# Side-chain replacements in an antibody Fv against Ocr

The target was protein Ocr from Escherichia phage T7: MAMSNMTYNNVFDHAYEMLKENIRYDDIRDTDDLHDAIHMAADNAVPHYYADIFSVMASEGIDLEFEDSGLMPDTKDVIRILQARIYEQLTIDLWEDAEDLLNEYLEEVEEYEEDEE

The starting design, numbered sequentially along each chain, was: VH: QVQLVESGGGVVRPGRSLRLSCAASGFTFSTYEMNWVRQAPGKGLEWVAYIYLFGRHTYYRDSVKGRFTISRDDSKNTLYLQMNSLRTEDTAVYYCAREWFYEFSDGEYVRALDVWGLGTTVTVSS VL: DIVMTQSPLSLSVTPGEPASISCRSSQSLLLGYGKSSLDWYLQKPGHSPQLLIYLVSNRFSGVPDRFSGSGSGTEYTLKISRVEAEDVGVYYCMQRWRRRITFGQGTKLEIK

Here is the predicted structure of the unmutated complex.
Amino acid sequence: MAMSNMTYNNVFDHAYEMLKENIRYDDIRDTDDLHDAIHMAADNAVPHYYADIFSVMASEGIDLEFEDSGLMPDTKDVIRILQARIYEQLTIDLWEDAEDLLNEYLEEVEEYEEDEE
Amino acid sequence: QVQLVESGGGVVRPGRSLRLSCAASGFTFSTYEMNWVRQAPGKGLEWVAYIYLFGRHTYYRDSVKGRFTISRDDSKNTLYLQMNSLRTEDTAVYYCAREWFYEFSDGEYVRALDVWGLGTTVTVSS
Amino acid sequence: DIVMTQSPLSLSVTPGEPASISCRSSQSLLLGYGKSSLDWYLQKPGHSPQLLIYLVSNRFSGVPDRFSGSGSGTEYTLKISRVEAEDVGVYYCMQRWRRRITFGQGTKLEIK
């Protein structure tokens, strides 16, 4: 719990900064495009925390609900599932901030373009 | 041995539905992203749909969005493609493909389609 | 959508000679993380596609070292230093940007 929360917060902060960059870099102006920006931010952030996720798994143990696939999962499979859970939670949590970030960007762009006329 | 086997193809009239299945074996299916790719007769490869782990995140090519649904049942090691409102331009061999993830020692990573099925043929004709 | 344009669409090569296939994207593939997700696939006659090159220039397991990839931005190239009979088939470039995948039209390689 405590170790997991600290790791999650670090991944979230990383993904938040990636999302802010993606909105500006790709000039995103539509909430439909925000979906892709959020998923890209999460996808870029999560792999950087492989070692942290492994450390949490090794030190604290994590209960996994794993469907019978006919094969027993190995360490990499478990890590991949944990990454996917973090990814999905990030995509939920980033939406609350993404709309605000988009609105801030749109206001900034609108003011700049009007001043240039 | 890592294997993907598609089934459910056939000949149908426009407007009808088909459901394709892709049976996976030899690897832990639930830890892989999966794709459908099609190839019309005498034509090139065309990506159709993508599904992430747990099955909630999906992406589609524009021409099939709203008509096709990709899904997965990890308990059965099976990927699905539900194809509704079929059109003649959907005629193709349909492949399922496994998305390979590789992480380099410096934290960089790559994704590619490393395992492909044998394909199942869908023909939509009047 | 990003359009991938291959050139040439057909290639006839004498065994032992080099071959080169180009792939151009309608926009730069160097977005986001700074990497290009550009792969090359080979579909031999009567077979499913197989991965040859990933991330522009990395050979997949079992791919001979006569295959090499290069490129950046909007221009990418697959080279075969000495074409062999087993290299016949159709070569596709593939990009992945924002989890949308686009293939080139394919380049058919034949032996003279």
């Amino acid at each position: 719990m405590a170790m997991s929360n600290m790791t999650y917060n670090n991944v979230f902060d990383h993904a938040y900064e990636m999302l802010k960059e993606n909105i500006r870099y790709d000039d995103i102006r539509d909430t439909d495009d925000l979906h892709d920006a959020i998923h890209m931010a999460a996808d870029n952030a999560v792999p950087h925390y492989y070692a942290d996720i492994f450390s949490v798994m090794a030190s604290e143990g994590i209960d996994l609900e794993f469907e019978d696939s006919g094969l027993m999962p190995d360490t990499k499979d478990v890590i991949r599932i944990l990454q996917a859970r973090i990814y999905e939670q990030l995509t939920i949590d980033l939406w609350e901030d993404a709309e605000d970030l988009l609105n801030e960007y749109l206001e900034e762009v609108e003011e700049y373009e009007e001043d240039e006329e | 041995q890592v294997q993907l086997v598609e089934s459910g193809g056939g000949v149908v009239r426009p407007g009808r539905s088909l459901r394709l299945s892709c049976a996976a074996s030899g690897f832990t299916f639930s830890t892989y992203e999966m794709n459908w790719v099609r190839q019309a007769p005498g034509k090139g490869l065309e990506w159709v749909a993508y599904i992430y782990l747990f099955g909630r995140h999906t992406y589609y090519r524009d021409s099939v969005k709203g008509r096709f649904t990709i899904s997965r049942d990890d308990s059965k090691n099976t990927l699905y493609l539900q194809m509704n409102s079929l059109r003649t331009e959907d005629t193709a061999v349909y492949y399922c493909a496994r998305e390979w993830f590789y992480e380099f020692s410096d934290g960089e990573y790559v994704r590619a389609l490393d395992v492909w099925g044998l394909g199942t043929t869908v023909t939509v004709s009047s | 959508d990003i359009v991938m344009t291959q050139s040439p669409l057909s290639l006839s090569v004498t065994p032992g000679e080099p071959a080169s296939i180009s792939c151009r994207s309608s926009q730069s593939l160097l977005l986001g993380y700074g990497k290009s997700s550009l792969d090359w696939y080979l579909q031999k006659p009567g077979h499913s596609p197989q991965l040859l090159i990933y991330l522009v220039s990395n050979r997949f397991s079992g791919v001979p070292d006569r295959f090499s990839g290069s490129g950046s931005g909007t221009e990418y190239t697959l080279k075969i230093s000495r074409v062999e009979a087993e290299d016949v088939g159709v070569y596709y470039c593939m990009q992945r940007w924002r989890r949308r995948i686009t293939f080139g039209q394919g380049t058919k390689l034949e032996i003279k």

Nothing here was measured; all structures and outcomes are computed predictions.

## 1. VH position 103

With E to L at position 103 of VH, the Fv ended up a weaker predicted binder than the starting design. Neither version could be placed reliably on the target, so no contacts explained the effect of removing this CDR-H3 charge. The starting sequence remained the working design.

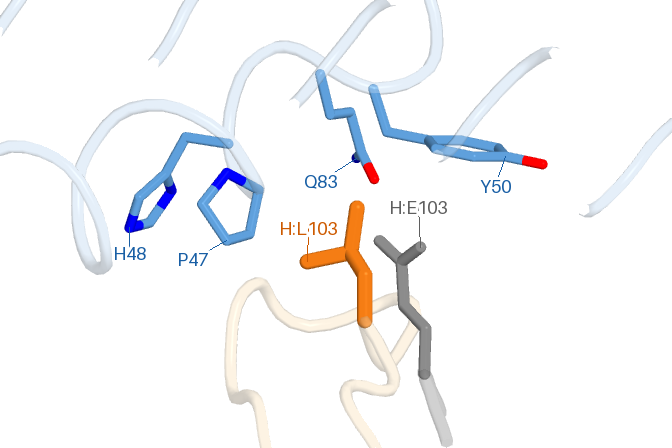
E to L at VH position 103, with the old side chain in gray, the new one in orange and target P47, H48, Y50 and Q83 in blue. The close-ups each come from a single predicted structure, whose polar contacts are dashed; the text follows the consensus of the predictions, so the two can differ.

## 2. VH positions 33 and 54

E to W at position 33 and F to E at position 54, both in VH, left the predicted hold on the target about as it was. CDR-H1 traded an acid for an aromatic ring while CDR-H2 did the reverse. The binding arrangement stayed uncertain, and neither replacement was kept.

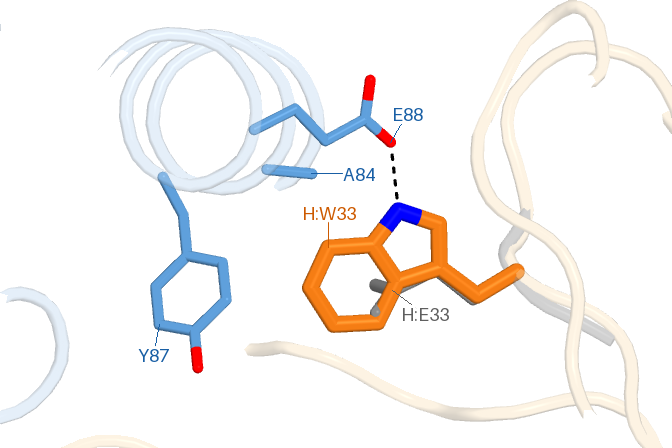
E to W at VH position 33, with target A84, Y87 and E88 and the old binder overlaid on the new pose.

## 3. VH position 101

By the model's reckoning, F to L at position 101 of VH made a far stronger binder than the working design. The Fv now took up a well-defined position, with L101 of CDR-H3 resting against target R80. Leucine is hydrophobic like phenylalanine but smaller and more flexible, so it may have allowed the loop to settle where a rigid ring could not. This variant became the working design.

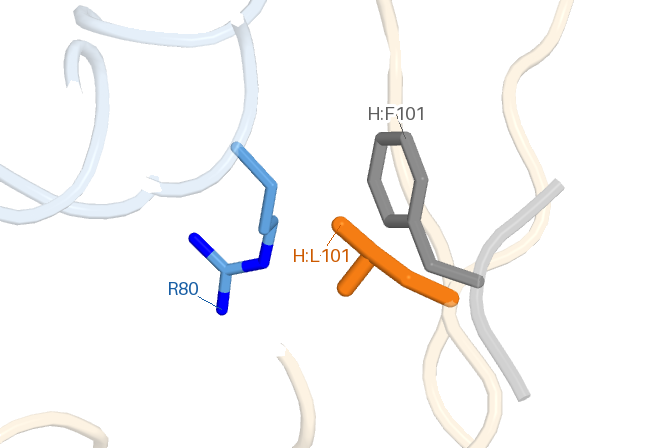
F to L at VH position 101, with target R80.

## 4. VH positions 52 and 59

With Y to V at position 52 and Y to R at position 59, both in VH, predicted binding deteriorated. In CDR-H2, Y52 had lain against target A84 and Y87, whereas valine met target H39. VH Y59 had touched and hydrogen-bonded to target H35. Arginine instead formed salt bridges with target D30, D33 and D36 and contacted D32, but also approached the like charge of target R29.

The Fv shifted, gaining some CDR-H1 contacts while losing hydrogen bonds to target D77 and E67. The new salt bridges apparently did not repay the losses, although the two replacements could not be judged separately. Both were dropped.

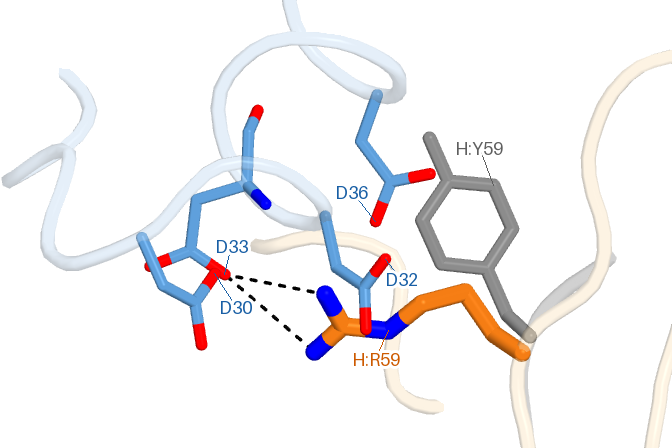
Y to R at VH position 59, with target D30, D32, D33 and D36 and the old binder overlaid on the new pose.

## 5. VH position 109

In the variant with Y to L at position 109 of VH, predicted binding was greatly diminished. This CDR-H3 tyrosine had leaned on target P47 and hydrogen-bonded to target Q83; with leucine, the Fv had no dependable placement. The site probably needed a longer side chain with a polar tip, and the tyrosine stayed.

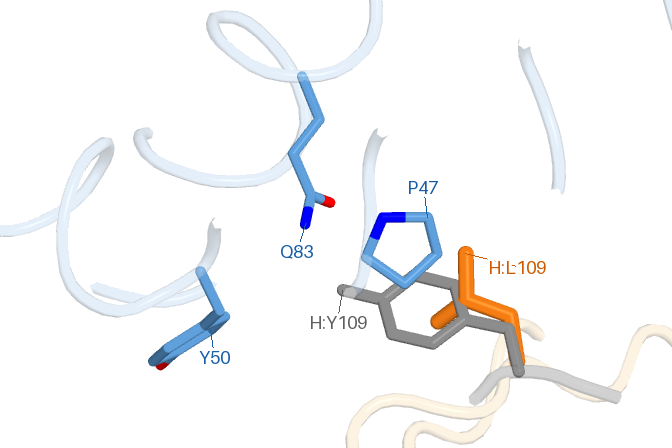
Y to L at VH position 109, with target P47, Y50 and Q83.

## 6. VH positions 52 and 57

Given Y to S at position 52 and H to R at position 57, both in VH, the Fv was predicted to bind far more loosely. VH Y52 had covered target A84 and Y87, and VH H57 had sat against target H39 and E88. Without these two CDR-H2 rings, the complex could not be modelled with confidence. Lost surface contact was a plausible cause, but this variant alone could not apportion it. Neither replacement was retained.

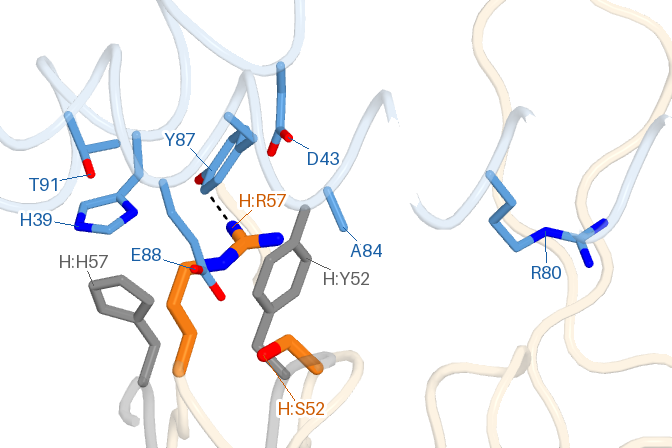
H to R at VH position 57 and Y to S at VH position 52, with target H39, D43, R80, A84, Y87, E88 and T91.

## 7. VH position 103

Swapping E to I at position 103 of VH produced a much weaker predicted binder. The glutamate had rested against target Y50, and isoleucine left the orientation of the Fv unresolved. Since leucine had also fared poorly here, the position seemed to prefer a polar or charged end to a branched hydrocarbon. The glutamate was kept.

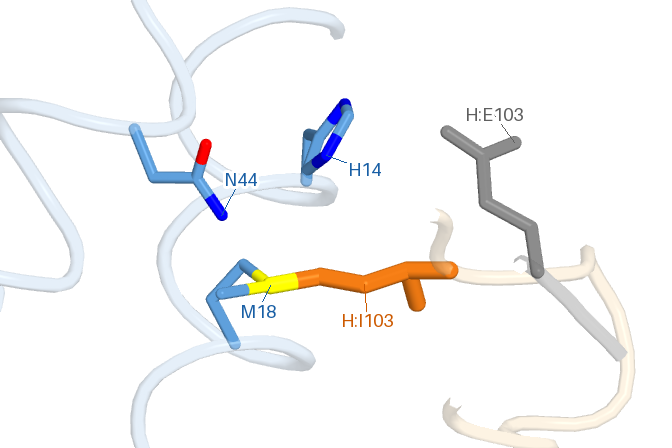
E to I at VH position 103, with target H14, M18 and N44 and the old binder overlaid on the new pose.

## 8. VH position 111

R to H at position 111 of VH left the predicted hold looser than that of the working design. The CDR-H3 arginine had formed a salt bridge with target D43, despite lying near target R80. Histidine, shorter and mostly neutral, made no lasting contact. VH F104 gained contacts with target Y50 and K76, while CDR-H1 lost hydrogen bonds to target E67. The attraction to D43 appeared to outweigh any repulsion from R80, and the arginine remained.

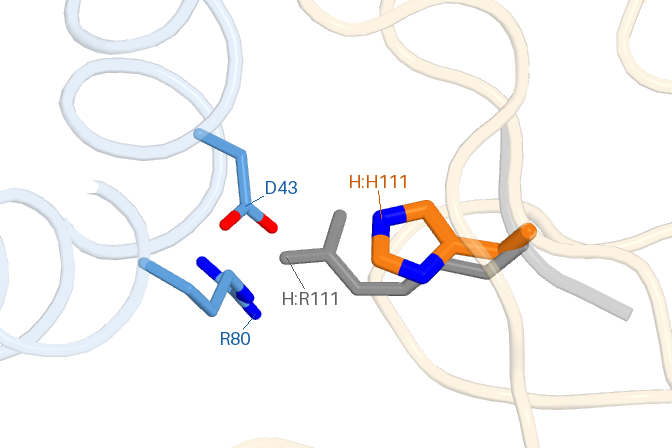
R to H at VH position 111, with target D43 and R80.

## 9. VH position 28

The model rated the variant with T to N at position 28 of VH a weaker binder than the working design. In CDR-H1, threonine had touched target F66 and D77 and hydrogen-bonded to the latter. Asparagine preserved the D77 interactions and added a hydrogen bond to target S69, but lost F66. Neighbouring VH F29 and S30 also lost their bonds to target E67, while other loops gained contacts. This mixed exchange gave no clear explanation, and the variant was set aside.

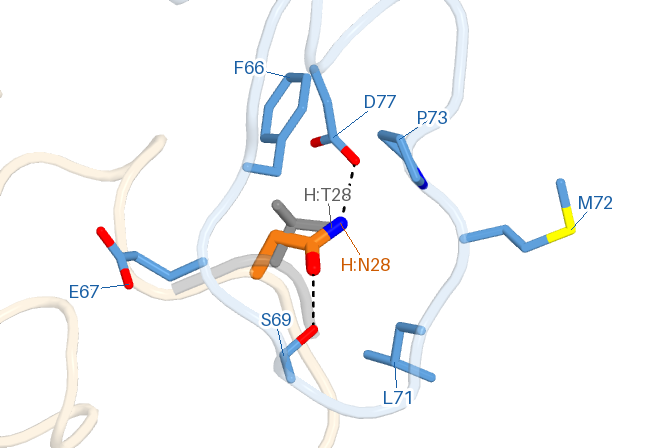
T to N at VH position 28, with target residues including F66, E67, S69 and D77.

## 10. VH position 56

For R to D at position 56 of VH, computed binding declined relative to the working design. The CDR-H2 arginine had formed a salt bridge with target E88, whereas aspartate found no stable partner. The Fv moved, exchanging hydrogen bonds to target E67 for others to target H39, K76 and R80. Reversing the charge beside an acid probably turned attraction into repulsion. The replacement was not kept.

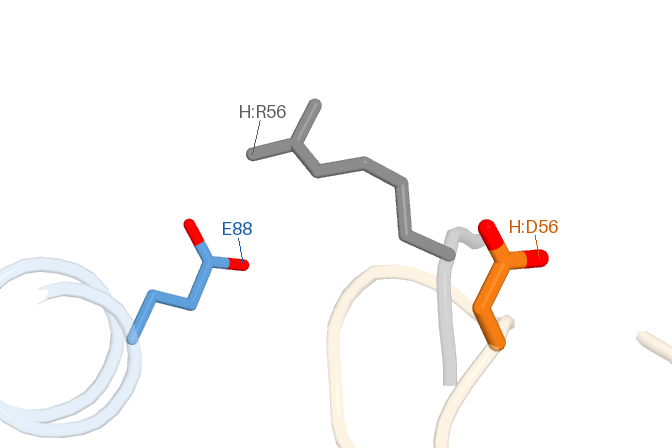
R to D at VH position 56, with target E88.

## 11. VH position 52

With Y to S at position 52 of VH on its own, predicted binding was sharply diminished. Tyrosine had lain across target A84 and Y87, and serine left the Fv without a reliable position. This replacement was thus sufficient for a loss like that in variant 6. A small polar group presumably could not stand in for a broad ring against methyl and aromatic surfaces. The working design was unchanged.

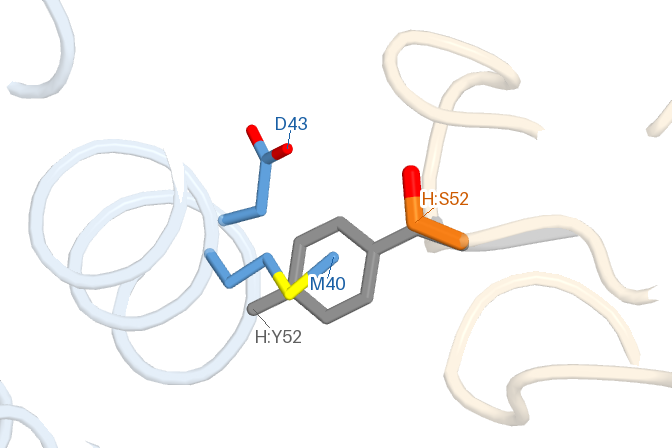
Y to S at VH position 52, with target M40 and D43 and the old binder overlaid on the new pose.

## 12. VL position 99

Carrying R to M at position 99 of VL, the Fv was expected to bind more loosely. This CDR-L3 arginine had formed a salt bridge with target D43 and had both touched and hydrogen-bonded to target Y87. Methionine merely lay against target H39. It offered much of the length of arginine without the charged tip, which suggested that the polar interactions mattered, although contacts elsewhere also changed. The arginine was retained.

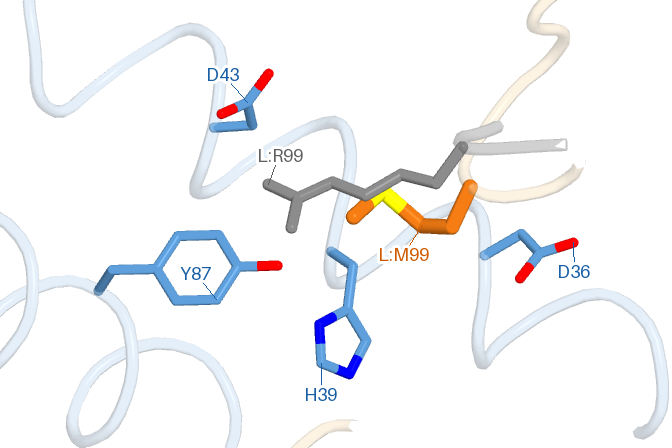
R to M at VL position 99, with target D36, H39, D43 and Y87.

## 13. VL position 98

After R to L at position 98 of VL, the Fv ended up a stronger predicted binder. Leucine gave up the arginine's salt bridge with target D26 but maintained its contacts with target D36 and M40. Elsewhere, the VH D106 backbone gained a hydrogen bond to target H48, VH Y109 gained one to target D43, and VH N77 met target E67.

A compact hydrophobic group may have suited the M40 surface better, sparing the cost of stripping water from a charge in an arginine-rich CDR-L3. This variant became the working design.

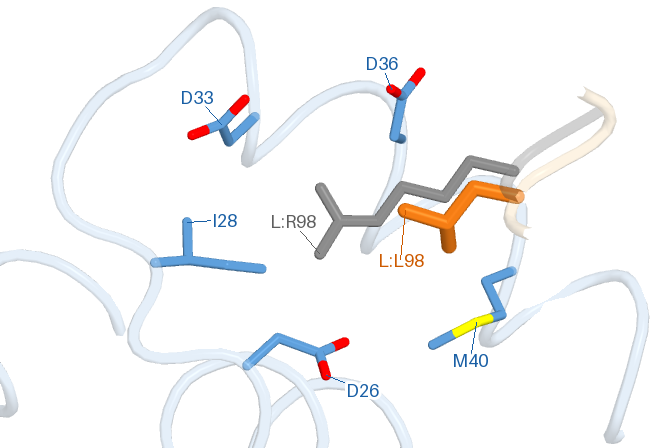
R to L at VL position 98, with target D26, I28, D33, D36 and M40.

## 14. VH position 106 and VL position 33

With D to S at position 106 of VH and Y to H at position 33 of VL, modelled binding deteriorated. VH D106 had made a backbone hydrogen bond to target H48, while serine only grazed target P47 and H48. In CDR-L1, tyrosine had rested on target Y25, whereas the smaller histidine met target M40. The lost hydrogen bond, the lost aromatic pairing or rearrangements elsewhere could have been responsible. Both replacements were discarded.

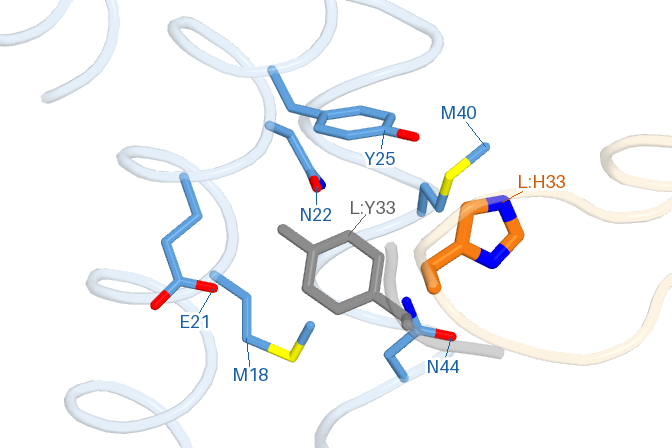
Y to H at VL position 33, with target M18, E21, N22, Y25, M40 and N44.

## 15. VH positions 30 and 109

By the model's estimate, S to K at position 30 and Y to R at position 109, both in VH, gave a stronger binder than the working design. Lysine lay against target F66, and the hydrogen bonds from VH S30 and F29 to target E67 disappeared. Those bonds, also lost in several poorer variants, were evidently not indispensable.

VH Y109 had by now contacted target D43, N44 and P47, hydrogen-bonding to the first two. Arginine stayed against D43 and P47, formed a salt bridge with D43, and hydrogen-bonded to its backbone and to target Q83, despite the nearby charge of target R80. Unlike leucine, it supplied both reach and a polar tip. That may explain the gain, but neither replacement was tested alone. Both entered the working design.

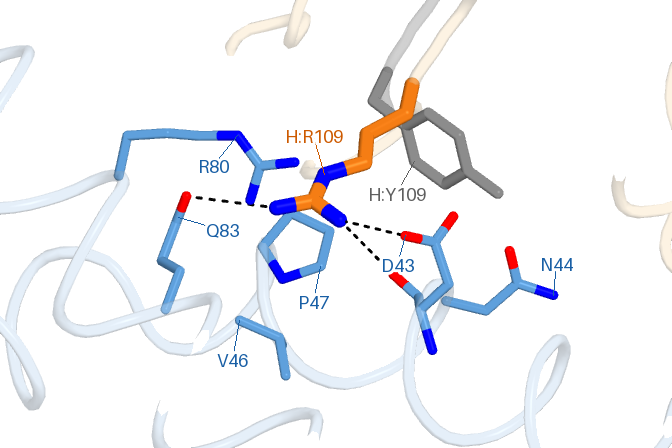
Y to R at VH position 109, with target D43, N44, V46, P47, R80 and Q83.

## 16. VH position 52 and VL position 99

For Y to N at position 52 of VH with R to A at position 99 of VL, predicted binding fell steeply. The tyrosine had covered target A84 and Y87, and the arginine had bonded to target D43 and Y87. With both shortened, no trustworthy arrangement emerged. Each position had already proved sensitive, so both probably contributed, in unknown shares. The variant was rejected.

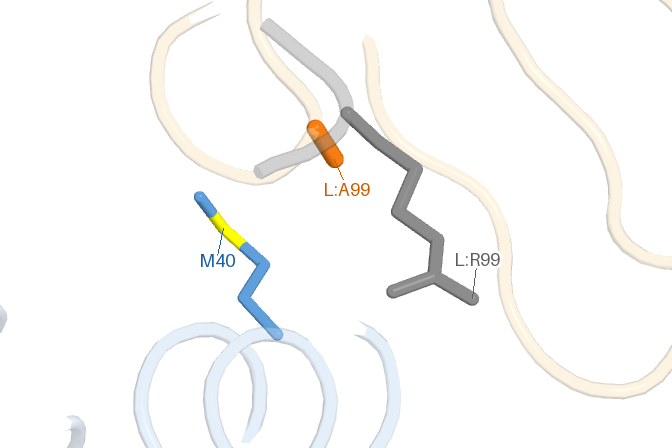
R to A at VL position 99, with target M40 and the old binder overlaid on the new pose.

## The resulting design

Variant 15 was the best overall, with far better predicted binding than the start and a confidently modelled interface. It carried S to K at position 30, F to L at position 101 and Y to R at position 109 in VH, and R to L at position 98 in VL.

Its sequence was: VH: QVQLVESGGGVVRPGRSLRLSCAASGFTFKTYEMNWVRQAPGKGLEWVAYIYLFGRHTYYRDSVKGRFTISRDDSKNTLYLQMNSLRTEDTAVYYCAREWLYEFSDGERVRALDVWGLGTTVTVSS VL: DIVMTQSPLSLSVTPGEPASISCRSSQSLLLGYGKSSLDWYLQKPGHSPQLLIYLVSNRFSGVPDRFSGSGSGTEYTLKISRVEAEDVGVYYCMQRWLRRITFGQGTKLEIK

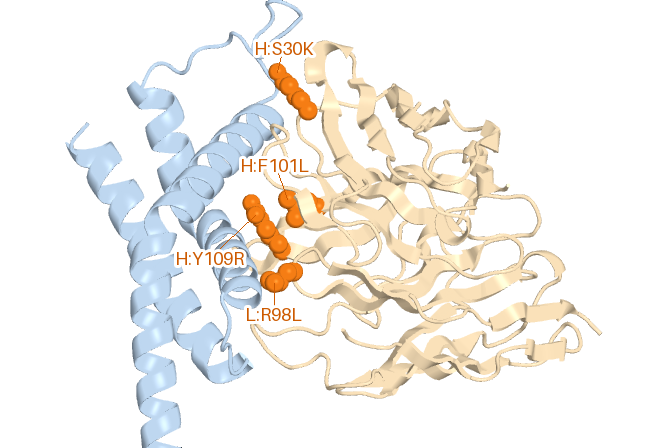
The whole final complex, with the target in pale blue, the binder in pale orange and side chains that differ from the start as orange spheres.

## What the predictions favored

The predictions favored long, positively charged side chains placed against particular target acids. VH R109, VH R111 and VL R99 converged on target D43, and VL R100 paired with target D36. Arginine was also preferred to aspartate at VH position 56, although its bridge to target E88 was not among the final contacts. Positive charge did not help everywhere: leucine was preferred at VL position 98, against target D36 and M40.

The target helix from R80 to E88 called for well-fitted hydrophobic and aromatic groups. Leucine at VH position 101, against target R80, brought the largest predicted gain. VH Y52 covered target A84 and Y87, supported by VH L53, F54 and H57. Polar partners completed the site, with VH E33 bridging to target R80, VH E103 bonding to target Q83 and VH T28 to target D77.

The predictions argued against small side chains at VH position 52, phenylalanine at VH position 101, branched hydrocarbons at VH positions 103 and 109, and removal of the arginines at VH position 111 and VL position 99. Added salt bridges or hydrogen bonds did not by themselves ensure better predicted binding.